User: An aspartate in a loop of my target, a multi-ubiquitin domain-containing protein from Gammaproteobacteria, meets both CDR1 and CDR3 of a nanobody. What surrounds it?

Target: MQHEHGNKGQGAEHQPETKHIIVNARQKPFDGDRITYQQVVALAFPGDDNPEIIYTVSFVGPNILDGTLAEGQSVAIRNGMKFDVKKTNRS

Starting nanobody: QLQLVESGGGLVQAGGSMRLSCAASGSISFMTIGWHRQAPGKQRELVAAIFAGYTKYDDSVKGRFTISRDNTKNTVYLQMNSLKVEDTAVYYCARFRFLFDDDGSYWGQGTQVTVSS

Folding the sequences together gives this model.
Amino acid sequence: MQHEHGNKGQGAEHQPETKHIIVNARQKPFDGDRITYQQVVALAFPGDDNPEIIYTVSFVGPNILDGTLAEGQSVAIRNGMKFDVKKTNRS
Amino acid sequence: QLQLVESGGGLVQAGGSMRLSCAASGSISFMTIGWHRQAPGKQRELVAAIFAGYTKYDDSVKGRFTISRDNTKNTVYLQMNSLKVEDTAVYYCARFRFLFDDDGSYWGQGTQVTVSS
């Protein structure tokens, strides 16, 4: 971990780096450099707690290859990244 | 700049309950906010965190502690039930920037929780 980044003292390291991403066609603000599977699902389906639902998370962004995000994983955030979250039943 | 202020700590008997508050100086609706604690002679450890409707708890407090958020007051709460002597610690509210090389967390001054047997 790069504590203080060596060029500490500027306001940039303490400013929120609010990104704007798209989750299921809706623009969402997010505070952070990375987003987890669970955070994306929470943005897509707030308050959903049905354990029979399996979430499939895919993403695409400017100048990056398409990808998927599995439980326990995270991905670096860029402005304009799009996430598609689908529900399926386990059985 | 975001400021976080903890309150609600104190002395409580084992088996009792206590509620901690973390008041933010601005909107926290798009942030991950949570609690760490540090017991005497131990490393600081995660207790609980909340982002939108998603909550995460350390296994040692799951089922006993509940984290919640009131966006109209920009405040995060930690309801602590069935307290044990082992829960004695200074509790810190923090902003979690999450993951890796940039530890952009903001920390409060902490509030002491003491659980007596």

Expert: The structures and binding effects here are a model's predictions, plausible perhaps, but not measured. With each chain numbered sequentially, that aspartate is Asp31. It forms salt bridges with binder Arg95 and Arg97 and a backbone hydrogen bond with binder Phe30. Nearby, CDR2 rests against a target helix.

User: Take the best design so far as the template. Binder Phe98 in CDR3 lies against target Thr36. What does F98N do?

Expert: The design is predicted to bind more weakly. It has no reliable placement on the target, perhaps because the small, neutral amide offers nothing to replace the ring's contact.

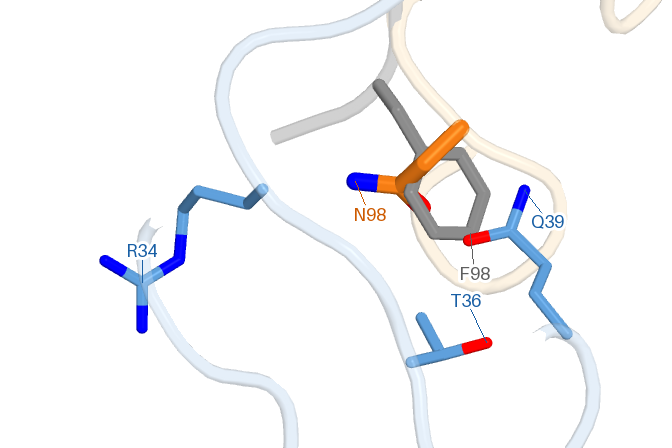
F98N laid onto the earlier pose, with the old side chain gray, the new one orange, and target Arg34, Thr36 and Gln39 blue. These views use one predicted model apiece and draw its polar contacts as dashes; the text follows the consensus of the predictions, so the two can differ.

User: What about G104N, at a CDR3 glycine with no lasting target contact?

Expert: The predicted effect is positive, and this becomes the template. The binder repositions, although Asn104 makes no stable contact either, so direct interactions don't explain the gain.

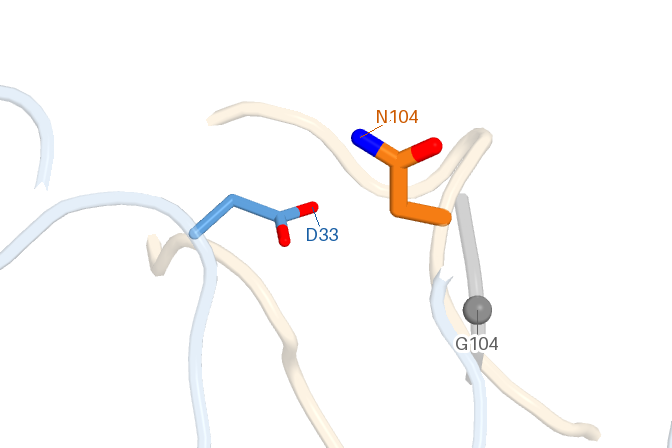
G104N with target Asp33.

User: Phe51 in CDR2 nestles among target Phe30, Gln39 and Leu43. How does F51W fare?

Expert: It underperforms badly in silico, so Phe51 stays. No convincing complex emerges, suggesting that the larger indole doesn't fit between strand and helix.

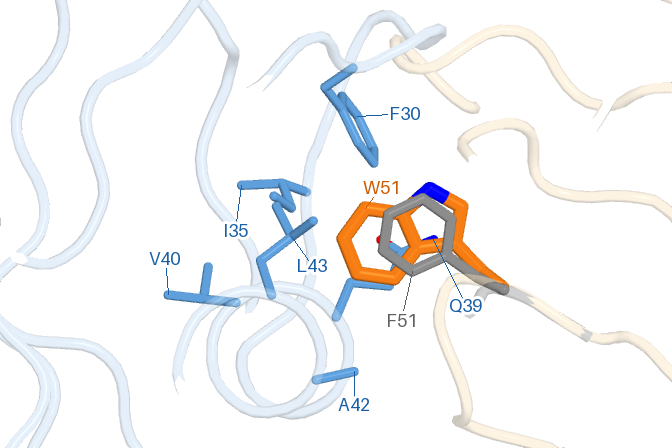
F51W laid onto the earlier pose, with target Phe30, Ile35, Gln39, Val40, Ala42 and Leu43.

User: And Y54A with F98Y? Tyr54 in CDR2 touches target Gln38, while binder Phe98 now meets target Arg34, Thr36 and Ser74.

Expert: The pair is expected to reduce affinity and is dropped. The binder moves, its Ala54 only grazes Gln38, and its Tyr98 has no consistent partner. Either substitution could be responsible.

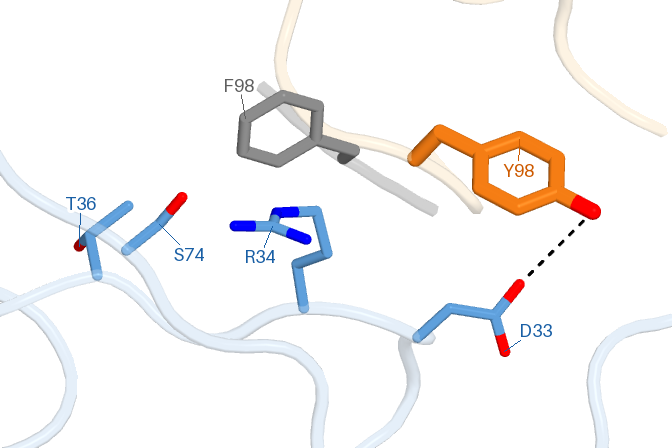
F98Y with target Asp33, Arg34, Thr36 and Ser74.

User: What if F98D alone replaces that same ring?

Expert: This design is predicted to bind much more tightly and becomes the template. Asp98 lies against target Arg34, binder Arg97 gains a backbone hydrogen bond with that arginine, and binder Phe100 reaches target Gln73 and Ser74. A negative charge beside Arg34 may help seat CDR3, though no salt bridge appears. That would fit the result for neutral asparagine, albeit on an earlier template.

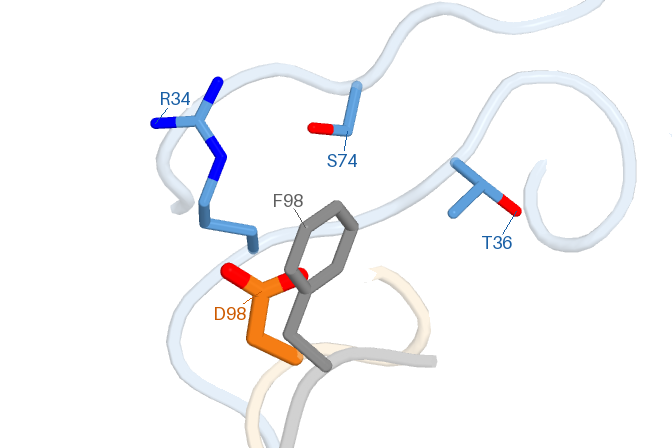
F98D with target Arg34, Thr36 and Ser74.

User: The binder's Phe30, in CDR1, touches target Thr18, Pro29 and Asp31. What follows from F30Y?

Expert: Predicted binding is about the same, and the template stands. Tyrosine keeps those contacts and the backbone bond, and also touches the target's Phe30. Binder Leu99 picks up target Gln39, while binder Tyr106 trades target Lys8 for His5. There seems to be room for the hydroxyl.

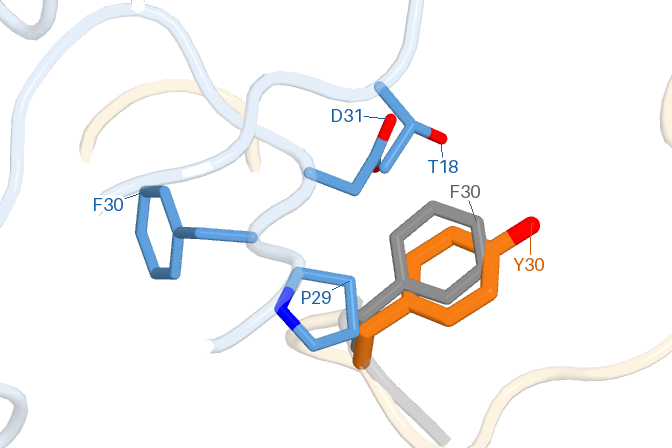
F30Y with target Thr18, Pro29, Phe30 and Asp31.

User: Ala52 in CDR2 just brushes target Ala42. What about A52L?

Expert: The predicted effect is strongly negative, so alanine stays. The binder's placement becomes uncertain. Leucine may need more space than the helix leaves: a light contact need not mean a cavity waiting to be filled.

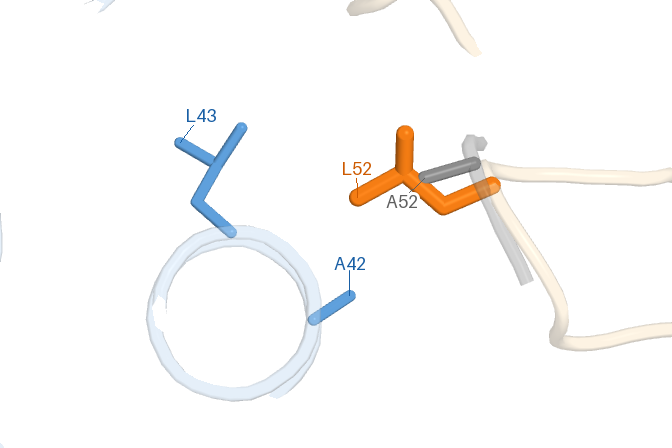
A52L with target Ala42 and Leu43.

User: How about M31S, where the CDR1 methionine leans on target Asp31?

Expert: Expected affinity is essentially unchanged, and methionine is retained. Serine touches Asp31 and hydrogen-bonds to it, but the binder shifts and its Phe30 loses packing against target Thr18 and Asp31. Binder Arg97 also leaves the like charge of target Lys19. These gains and losses may cancel.

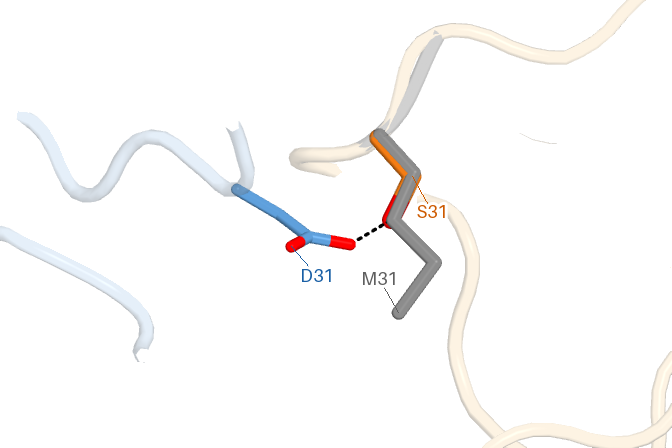
M31S with target Asp31.

User: Tyr106 in CDR3 rests against target Lys8. What does Y106H change?

Expert: It performs about equally in silico and isn't adopted. The binder settles differently, with histidine making no persistent contact, so the tyrosine's packing appears dispensable in this template.

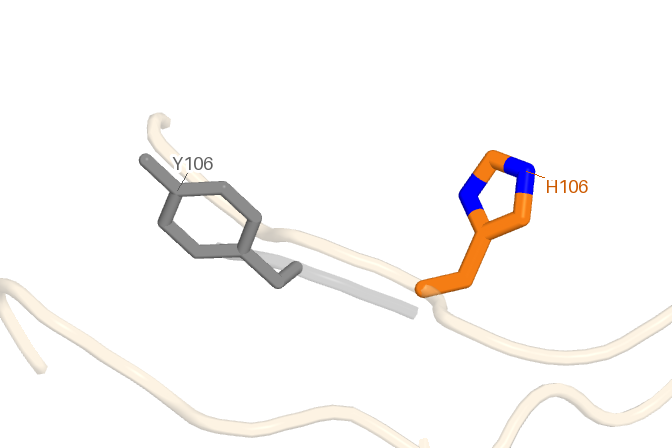
Y106H with the old binder laid onto the new pose and no target residue close enough to draw.

User: And F96R? That CDR3 phenylalanine only skims target Asp31.

Expert: It is expected to reduce affinity sharply, so Phe96 remains. No dependable binding arrangement appears, despite the nearby acid. Target contacts explain little here; the ring may instead support the shape of CDR3.

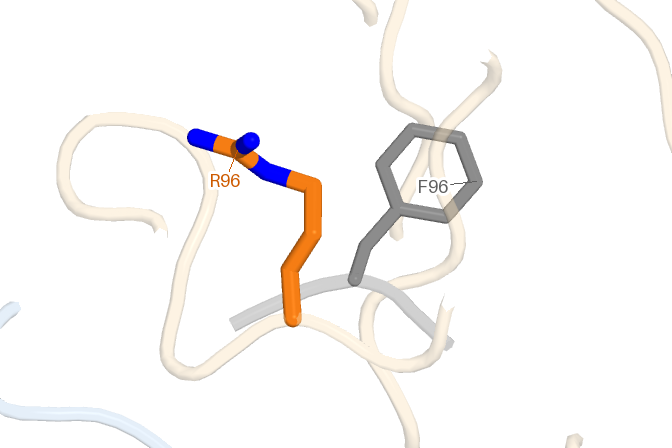
F96R, with no target residue close enough to draw.

User: Suppose F30M comes with D98G. Binder Phe30 sits against target Thr18, Pro29 and Asp31, and binder Asp98 against target Arg34.

Expert: The design is predicted to bind far more weakly and is set aside. It lacks a well-defined position on the target. Losing the ring, exchanging aspartate for flexible glycine, or both could account for that.

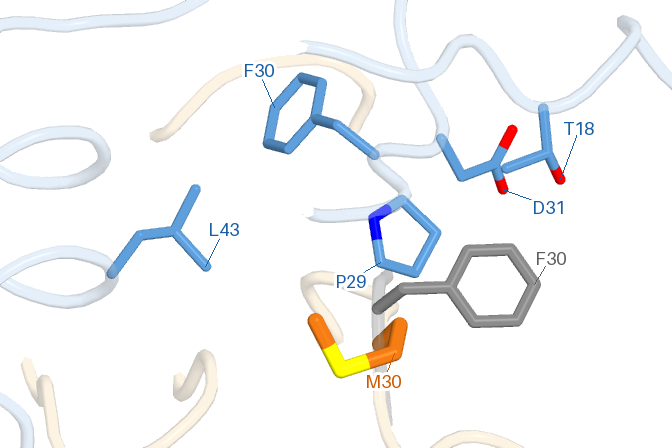
F30M with target Thr18, Pro29, Phe30, Asp31 and Leu43.

User: What about F30Y with D98G, starting from those same contacts?

Expert: This pair underperforms the template by a wide margin in silico. Binder Tyr30 preserves the ring's contacts, but Gly98 lets go of target Arg34 and the binder moves. Its Arg97 loses the backbone bond to Arg34 and packing on target Asp33, and its Phe100 leaves target Thr36. Since F30Y alone is neutral, D98G is the likely cause, perhaps by loosening CDR3.

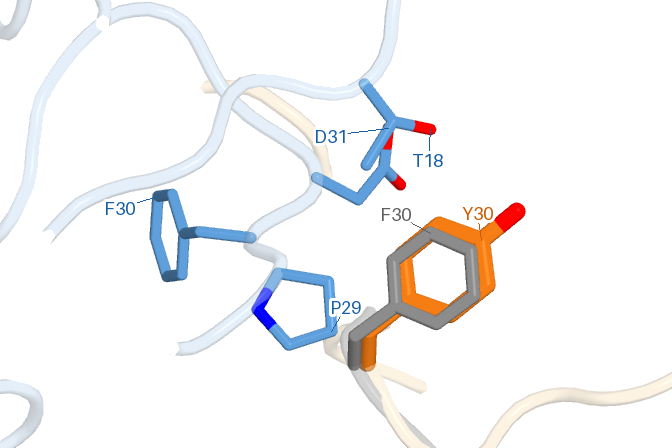
F30Y, from the design with D98G, beside target Thr18, Pro29, Phe30 and Asp31.

User: And F30Y with R97L? Arg97 in CDR3 touches target Gly32, forms salt bridges with Asp31 and Asp33, sits near Lys19, and pairs its backbone with Asp33 and Arg34.

Expert: Together they are expected to enhance affinity, and both enter the template. Leu97 gives up the salt bridges but keeps the backbone bonds and fits against target Lys8, Gly32 and Asp33. Binder Tyr30 now hydrogen-bonds to target Thr18, binder Gln1 bonds to the backbone of target His14 and Gln15, and binder Met31 reaches target Pro16. Relief of repulsion from Lys19 may contribute. The neutral result for F30Y points toward R97L, but leucine never appears alone, so the gain may need both.

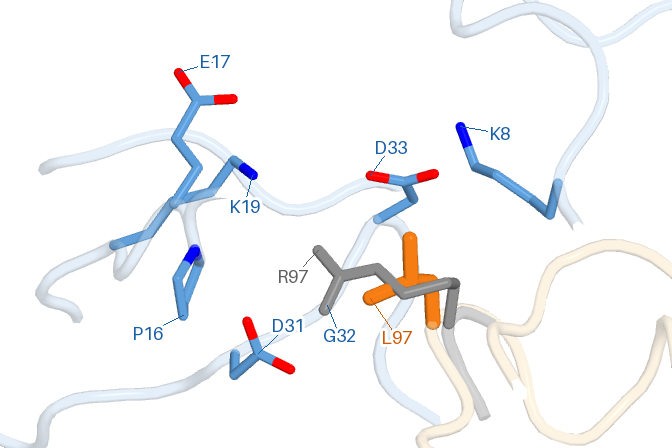
R97L with target Lys8, Pro16, Glu17, Lys19, Asp31, Gly32 and Asp33.

User: Leu99 in CDR3 contacts Gln39 on the target helix. How does L99F compare?

Expert: Its predicted effect is negative, leaving the template as it is. The ring meets target Thr36 instead, and binder Gln1 loses its bond to target His14. Leucine's shape may be better suited to the spot beside Gln39.

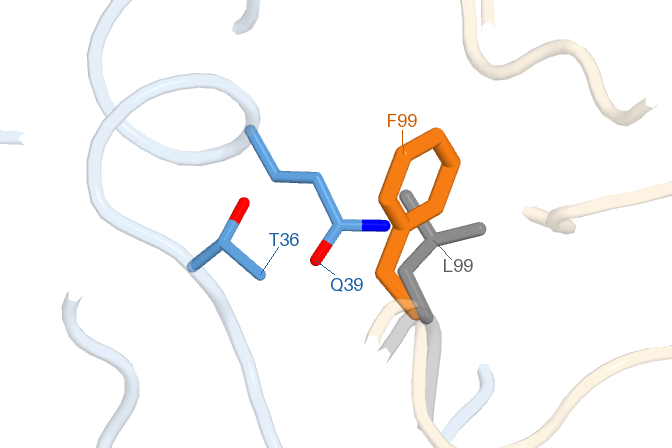
L99F with target Thr36 and Gln39.

User: What does L99H do at that same contact?

Expert: The design is predicted to bind much more weakly, so leucine stays. Histidine touches target Thr36 and Ser74 and hydrogen-bonds to the serine, but the binder is displaced. Its Gln1 loses the bonds to target His14 and Gln15, and its Met31 leaves target Pro16. As with phenylalanine, leaving Gln39 seems to cost more than the new contacts repay.

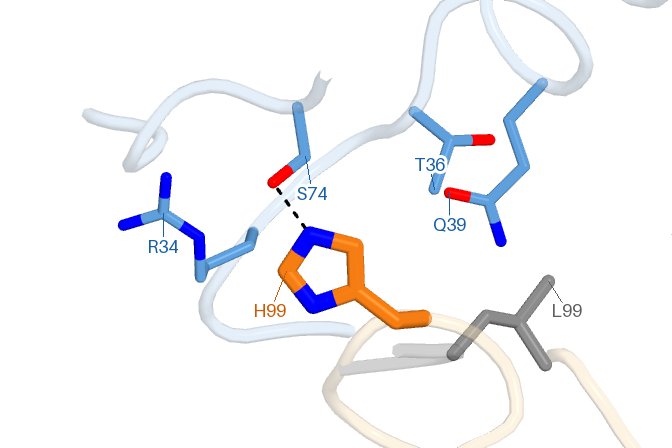
L99H with target Arg34, Thr36, Gln39 and Ser74.

User: Consider Y54L with D101T. Binder Tyr54 lies on target Gln38, and Asp101 in CDR3 has no regular target partner.

Expert: A large reduction in affinity is expected, and neither substitution is kept. Leu54 touches target Gln38 and Gln39, while Thr101 stays unengaged. The binder reorients, and its Gln1 loses its bonds to target His14 and Gln15 along with packing on the latter. Altered helix packing or a changed CDR3 shape could be at fault; this design cannot separate them.

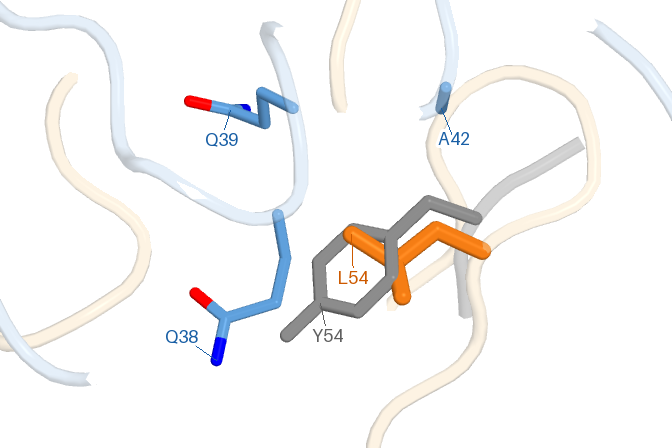
Y54L with target Gln38, Gln39 and Ala42.

User: Which design comes out best overall?

Expert: The one carrying F30Y, R97L, F98D and G104N. It is predicted to bind far more tightly than the starting nanobody, with a confidently modelled interface.

Its sequence: QLQLVESGGGLVQAGGSMRLSCAASGSISYMTIGWHRQAPGKQRELVAAIFAGYTKYDDSVKGRFTISRDNTKNTVYLQMNSLKVEDTAVYYCARFLDLFDDDNSYWGQGTQVTVSS

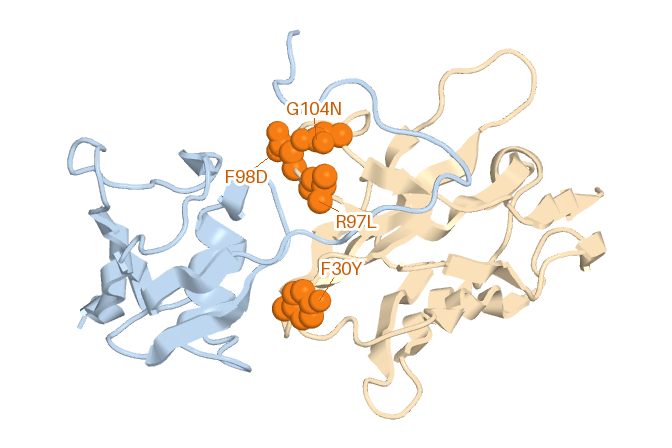
The whole final complex, target pale blue and binder pale orange, with side chains that differ from the start as orange spheres.

User: So what does this target want from a binder?

Expert: The predictions favor a CDR3 whose backbone pairs with target Asp33 and Arg34, with aspartate at binder position 98 beside that arginine. Leucine suits position 97, at least alongside Tyr30. Target Asp31 is held by binder Arg95 and the backbone of position 30, where either phenylalanine or tyrosine supplies a ring against target Thr18 and Pro29.

At the target helix, they favor binder Phe51, a small residue at 52 and Leu99, with Thr32 hydrogen-bonding to target Gln39. Binder Tyr54 is worth keeping, though its replacements come only in pairs. The target's N-terminal stretch adds modelled contacts with binder Gln1 and Asn104 through Gly108, often through backbone atoms.

They argue against extra bulk at binder positions 51 and 52, arginine at 96, glycine or asparagine at 98, and phenylalanine or histidine at 99. An added hydrogen bond, as with binder Ser31 or His99, brings no predicted gain when contacts elsewhere are given up for it.